Designing a minibinder against a DUF1642 domain-containing protein

The starting design was a 63-residue helical minibinder that could not be placed reliably on its target, a DUF1642 domain-containing protein. All structures and binding outcomes described here were computed, not measured.

Target sequence: MEIIDKTKDKKEEQWQLGDVVKNSNDNFGLIVKDNNGNYCLMDITPNDNNTYRTDNTGIWGCAKTTLPELQHRRSLVDDTWHKVNAKLVIE

Starting binder sequence: SLREAVEDVMIQQRPYLAAGKVSKRRANDFQRDIDTLERKGASEEDLAEARRMLKRAKELANQ

Predicted complex (target, then binder):
Amino acid sequence: MEIIDKTKDKKEEQWQLGDVVKNSNDNFGLIVKDNNGNYCLMDITPNDNNTYRTDNTGIWGCAKTTLPELQHRRSLVDDTWHKVNAKLVIE
Amino acid sequence: SLREAVEDVMIQQRPYLAAGKVSKRRANDFQRDIDTLERKGASEEDLAEARRMLKRAKELANQ
């Protein structure tokens, strides 16, 4: 009987452009690119009344040149971010 | 490194502090980030500026 343990591979899903992630504090982030081609975790957590404001929305942490670096640096501060299945519904 | 993570957190907050517009949610998240870095072993020397920025963020959030 051969035992294959894949749980290590499932603990840290790699973030991809366009993914939505959520932390334990119910903040939401969208993985985007900035004007310089760097990757950012954009804060898309809605304000009260499910609205958004340009003067209090930004990014979590700093832009990074690679997705693995973005994910690693954010995880040093908050390792509860995980990918979620998010949808925009237009009716 | 933890020192680099502290710098990331401070860079994130500088535009909001400069604009004088910090929401209570942002201030709470800033506090949580600093608490996490401290728990993970960041030194008080490395955290000193971030704590000053946090104090100002809380002041702005409560105005």

The first design made the swap Q12Y in binder helix 1, where Gln12 had no assignable contacts. The swap neither helped nor hurt predicted binding. The binder's placement remained uncertain, and the starting sequence was retained.

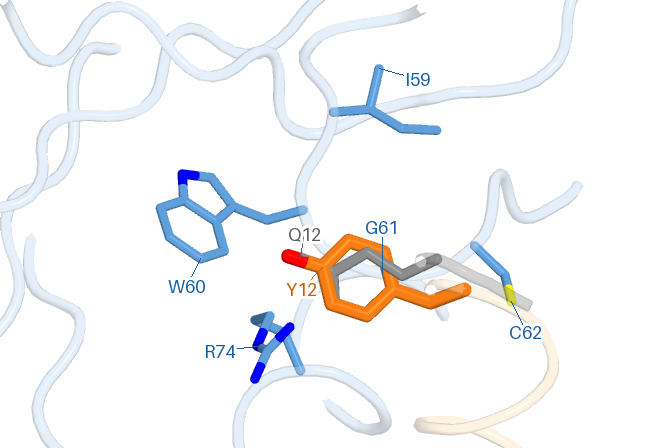
Q12Y is shown with the old side chain in gray, the new one in orange, and target residues including Trp60, Gly61 and Arg74 in blue. Dashes in these pictures mark polar contacts in a single prediction; the text counts only contacts that most of the models share.

The next design put an acid at the same position with Q12E. Predicted affinity was higher, making this the best design so far. The binder now adopted a defined pose, in which Glu12 lay against target Trp60 and Gly61, hydrogen-bonded to the Gly61 backbone and formed a salt bridge with Arg74. That charge pairing probably helped to locate the helix.

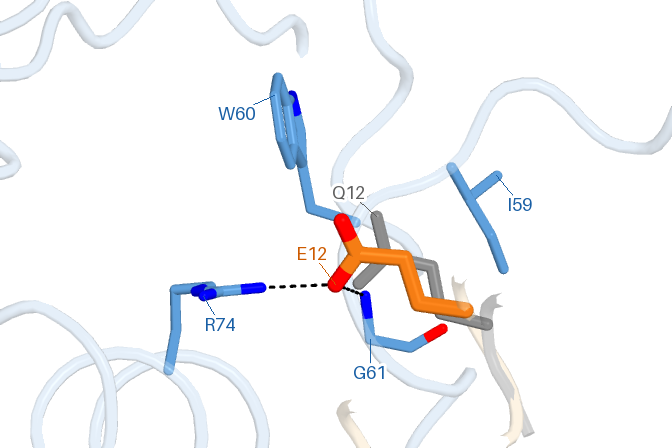
Q12E is shown with target Trp60, Gly61 and Arg74.

I11A and Y16H in helix 1 were combined with K21R in the following loop. Ile11 had rested on target Cys62, Tyr16 had contacted Asn56 and the Gly58 backbone, and Lys21 had sat near the similarly charged Arg53. Computed binding improved, and all three swaps were carried forward. Ala11 only grazed Cys62, while His16 still met Asn56. Arg21 remained near Arg53 but gained a salt bridge with target Asp55, and binder Arg26 gained a hydrogen bond to the Asn56 backbone. These additions may explain the gain, although no swap was tested alone.

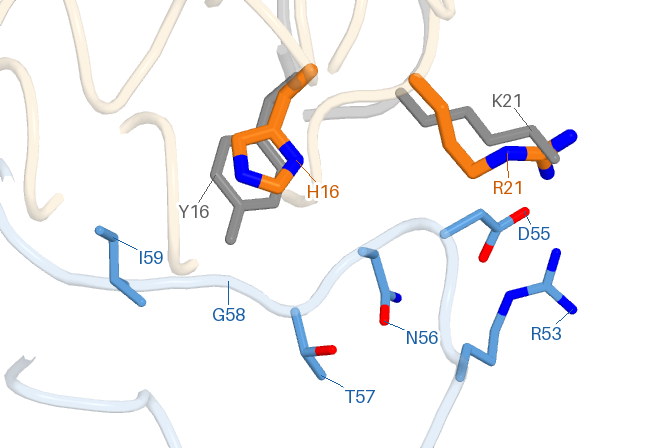
Y16H and K21R are shown with target Arg53, Asp55, Asn56 and Gly58.

Another design joined A11I and E12R with D29S in helix 2. Ala11 had brushed target Cys62, Glu12 had paired with Arg74, and Asp29 had hydrogen-bonded to Asn25 and Asn27. The swaps greatly weakened predicted binding and were dropped. No reliable pose emerged. Repulsion between binder Arg12 and target Arg74 was one possible cause.

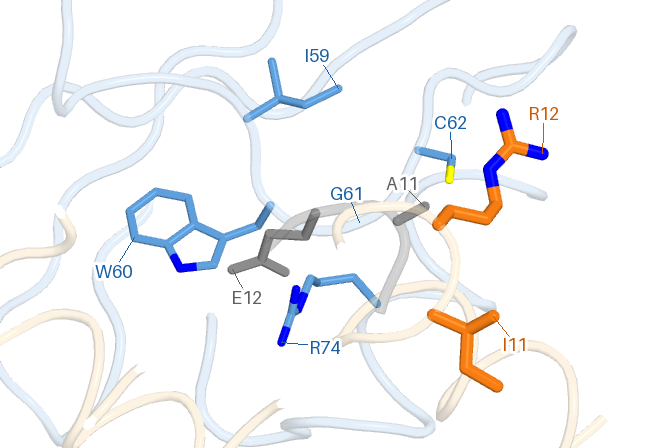
E12R and A11I are overlaid on the earlier pose, beside target Trp60, Cys62 and Arg74.

E12M, R25K and L37I altered the same glutamate and two helix 2 residues. Arg25 had hydrogen-bonded to target Asn27, paired with Asp43 and leaned on Thr45, while Leu37 had skimmed Leu76 and Val77. The modelled interface was far less stable, and the swaps were discarded. The binder had no settled placement, perhaps because methionine lacks the glutamate's charge and lysine cannot reproduce arginine's spread of hydrogen bonds.

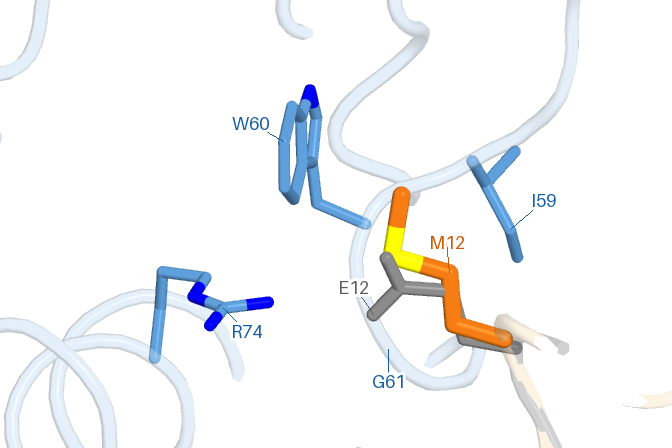
E12M is shown with target Trp60, Gly61 and Arg74.

D29Y, L37R and K40E all lay in helix 2. Asp29 had bonded to target Asn25 and Asn27, Leu37 had lightly touched Leu76 and Val77, and Lys40 had hydrogen-bonded to the backbone of Ser75 and Leu76. The combination badly hurt predicted binding and was not kept. With no dependable pose, the cause was unclear, though tyrosine is much bulkier than aspartate and glutamate cannot replace lysine as a hydrogen-bond donor.

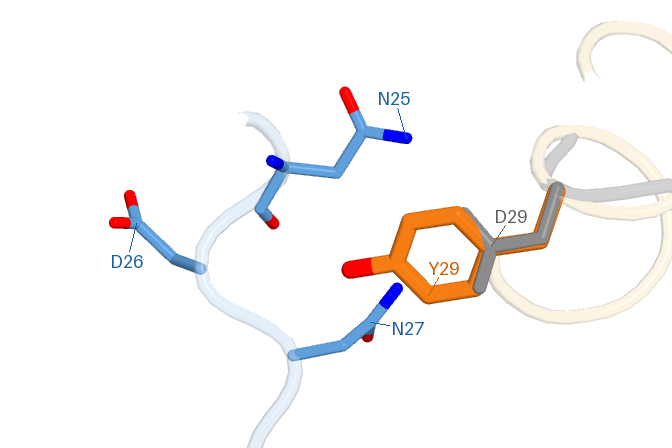
D29Y is overlaid on the earlier pose, beside target Asn25, Asp26 and Asn27.

R21E, D29N and D33E came next. Arg21 had paired with target Asp55, Asp29 had engaged the two asparagines, and Asp33 in helix 2 had bridged to Arg74 while touching Val77. Expected affinity was far lower, so the best design so far stood. The complex could not be modelled with confidence. Placing a negative charge near target Asp55 was one potential liability.

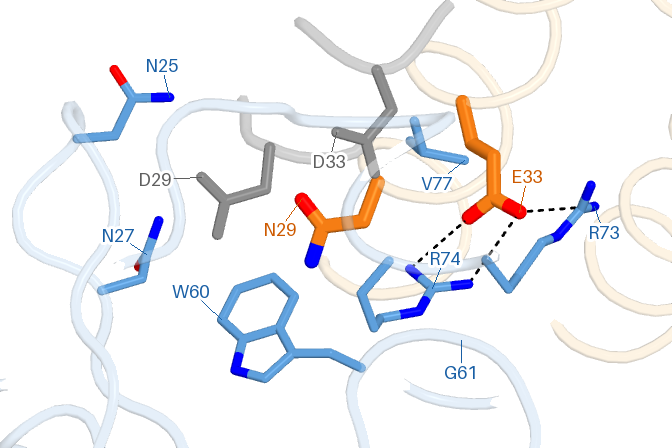
D33E and D29N are shown with target Asn25, Asn27, Arg74 and Val77.

R25F alone replaced the arginine that contacted target Asn27, Asp43 and Thr45. Computed binding worsened sharply, and Arg25 was retained. The binder lost its defined placement, probably because a phenyl ring offers neither the charge nor the hydrogen bonds suited to this polar patch.

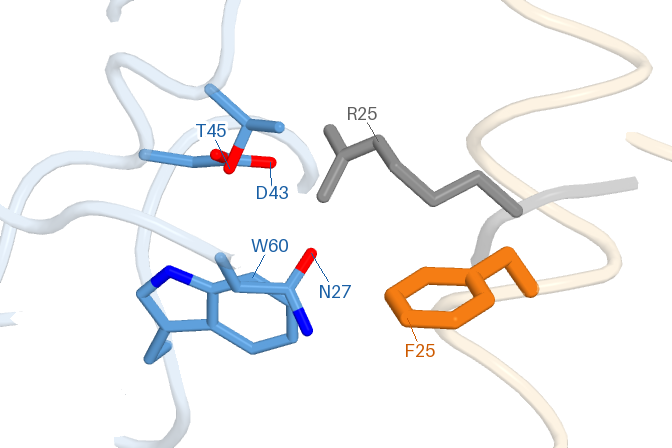
R25F is shown with target Asn27, Asp43, Thr45 and Trp60.

D8E, V9I and L37V changed side-chain size while preserving chemical character. In helix 1, Asp8 had touched target Cys62 and formed salt bridges with Lys64 and Arg73, and Val9 had nestled against Val77. Leu37 had grazed Leu76 and Val77. The swaps weakened predicted binding and were set aside. Glu8 kept only the Lys64 bridge, Ile9 scarcely met Val77, and Val37 made no lasting contact. The pose shifted, with binder Glu4 losing target Arg73 and binder Glu12 gaining it but leaving Trp60. The original side-chain lengths apparently fitted better as a group.

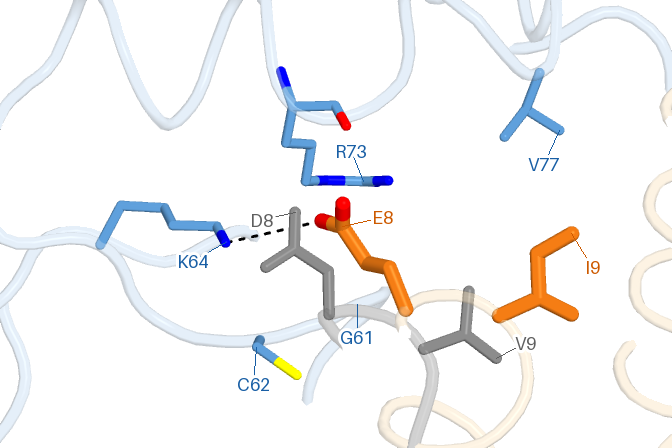
D8E and V9I are shown with target Cys62, Lys64, Arg73 and Val77.

E12Q restored the starting glutamine where Glu12 had contacted target Trp60, Gly61 and Arg74. The predicted interface was less stable, so Glu12 stayed. Gln12 preserved the packing and backbone bond but exchanged the Arg74 salt bridge for a hydrogen bond. Although binder Arg32 gained a bridge to target Asp78, the charge at position 12 seemed to matter more.

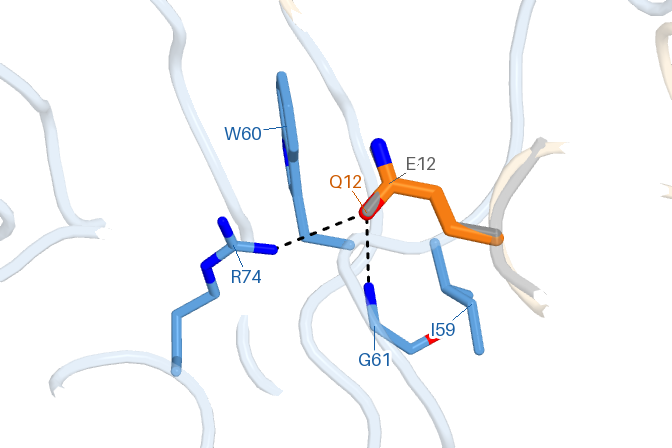
E12Q is shown with target Trp60, Gly61 and Arg74.

D8S replaced the aspartate that sat on target Cys62 and paired with Lys64 and Arg73. It severely hurt predicted binding and was rejected. No trustworthy pose remained, suggesting that a small neutral side chain could not hold this basic patch.

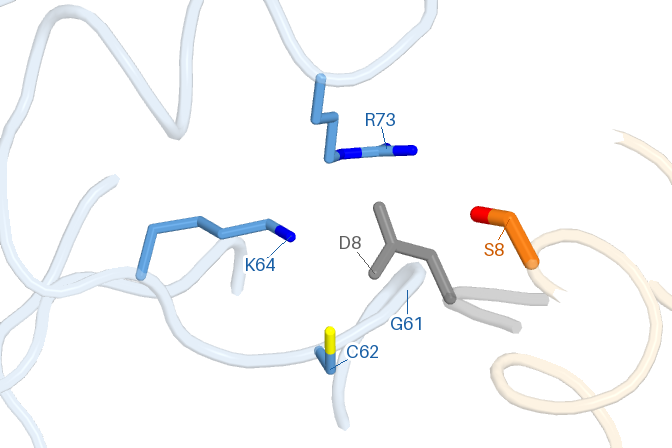
D8S is shown with target Cys62, Lys64 and Arg73.

D29N was then tested alone, where Asp29 had hydrogen-bonded to target Asn25 and Asn27. Predicted affinity rose, and this became the best design so far. Asn29 kept both partners and also settled against target Trp60. A neutral amide may be easier than a carboxylate to shield from water beside an aromatic ring.

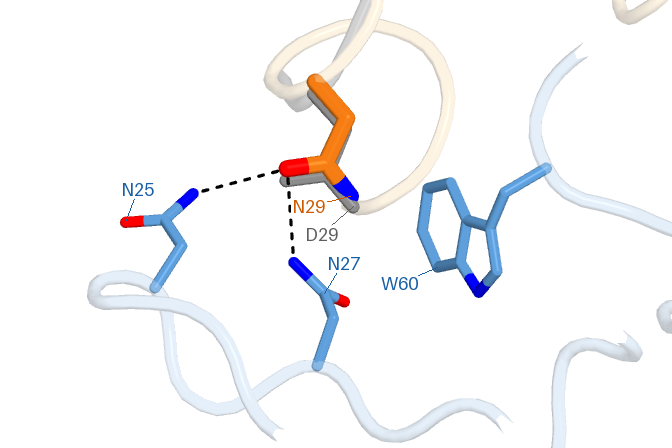
D29N is shown with target Asn25, Asn27 and Trp60.

D33E lengthened the acid that contacted target Arg74 and Val77. Computed binding improved, and the swap was kept. Glu33 held the same partners, while binder Glu4 gained a salt bridge to target Arg73, binder Arg26 met Trp60, and binder Asn29 bonded to Asn23. The extra reach may have let both helices seat better. This design differed from the earlier R21E, D29N and D33E combination only at position 21, implicating R21E in that loss.

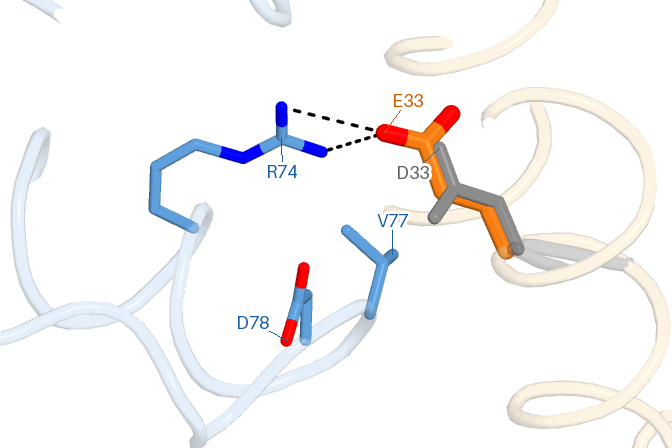
D33E is shown with target Arg74, Val77 and Asp78.

E4S, E12R and R26D removed one charge and reversed two. Glu4 had paired with target Arg73 and Glu12 with Arg74, while Arg26 in helix 2 had engaged Asp43, Trp60 and the Ile59 backbone. The swaps greatly weakened predicted binding and were dropped. The binder could not be positioned reliably, possibly because both reversals turned attraction into repulsion.

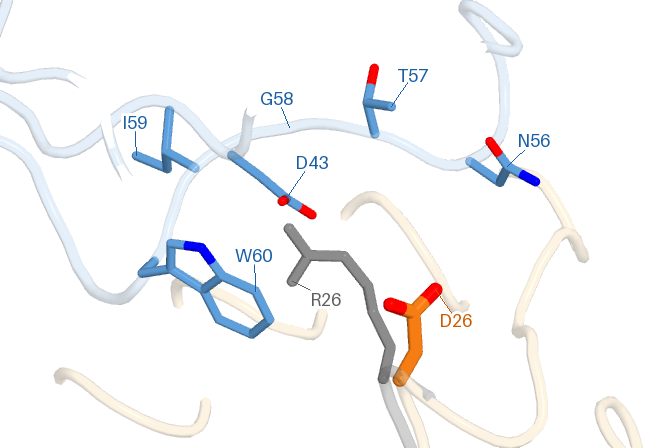
R26D is overlaid on the earlier pose, beside target Asp43, Ile59 and Trp60.

E12R by itself reversed the charge that faced target Arg74 beside Trp60 and Gly61. The modelled interface was far less stable, and Glu12 was retained. The binder took a different pose in which Arg12 had no persistent target contact, consistent with repulsion from Arg74.

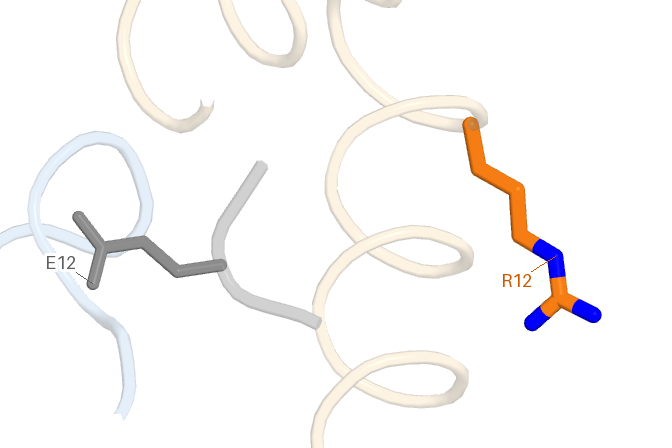
E12R is shown with the old binder laid onto the new pose and no target residue near enough to draw.

E4K and M10K in helix 1 were combined with A42V in a loop. Glu4 had held target Arg73 through a backbone hydrogen bond and a salt bridge, whereas Met10 and Ala42 had no regular partners. The swaps helped predicted binding and were kept. Lys4 lost the bridge but retained the backbone bond and lay along Arg73, while Lys10 and Val42 stayed off the interface. The contacts did not explain the gain.

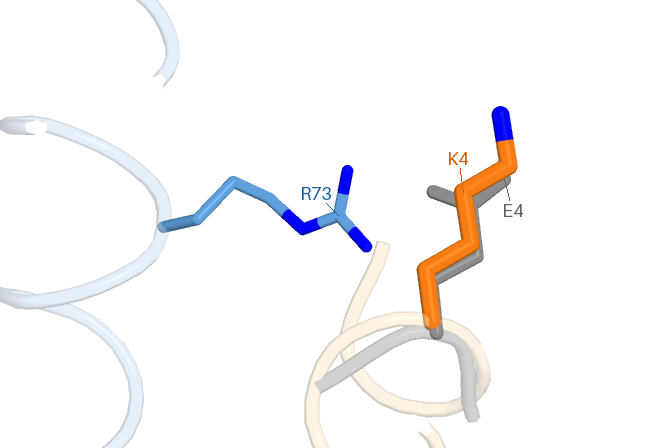
E4K is shown with target Arg73.

This design was the best overall, carrying E4K, M10K, I11A, Q12E, Y16H, K21R, D29N, D33E and A42V. Its interface was confidently modelled, and its predicted binding was far better than that of the start.

Final binder sequence: SLRKAVEDVKAEQRPHLAAGRVSKRRANNFQREIDTLERKGVSEEDLAEARRMLKRAKELANQ

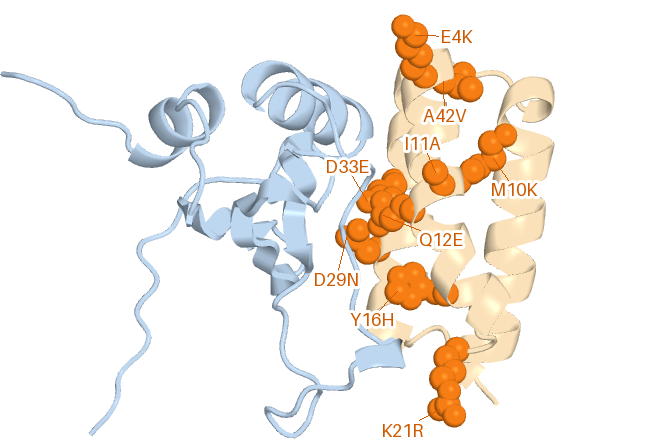
The final complex is shown with the target in pale blue, the binder in pale orange and the side chains that differ from the start as orange spheres.

Overall, the predictions favored binder acids facing the target's basic patch: Asp8 against Lys64 and Arg73, and Glu12 and Glu33 against Arg74. They also favored binder arginines facing target acids, with Arg21 at Asp55, Arg25 and Arg26 at Asp43, and the untested Arg32 at Asp78. A neutral amide suited position 29, beside the target's asparagines and Trp60. Binder Ala5, Val9, Thr36 and Leu37 covered the hydrophobic target residues Leu76 and Val77, and binder Lys40 bonded to the backbone there. The changes to avoid, by these predictions, were removing the negative charge at position 8 or 12, reversing the charge at 12 or 21, and putting phenylalanine at 25.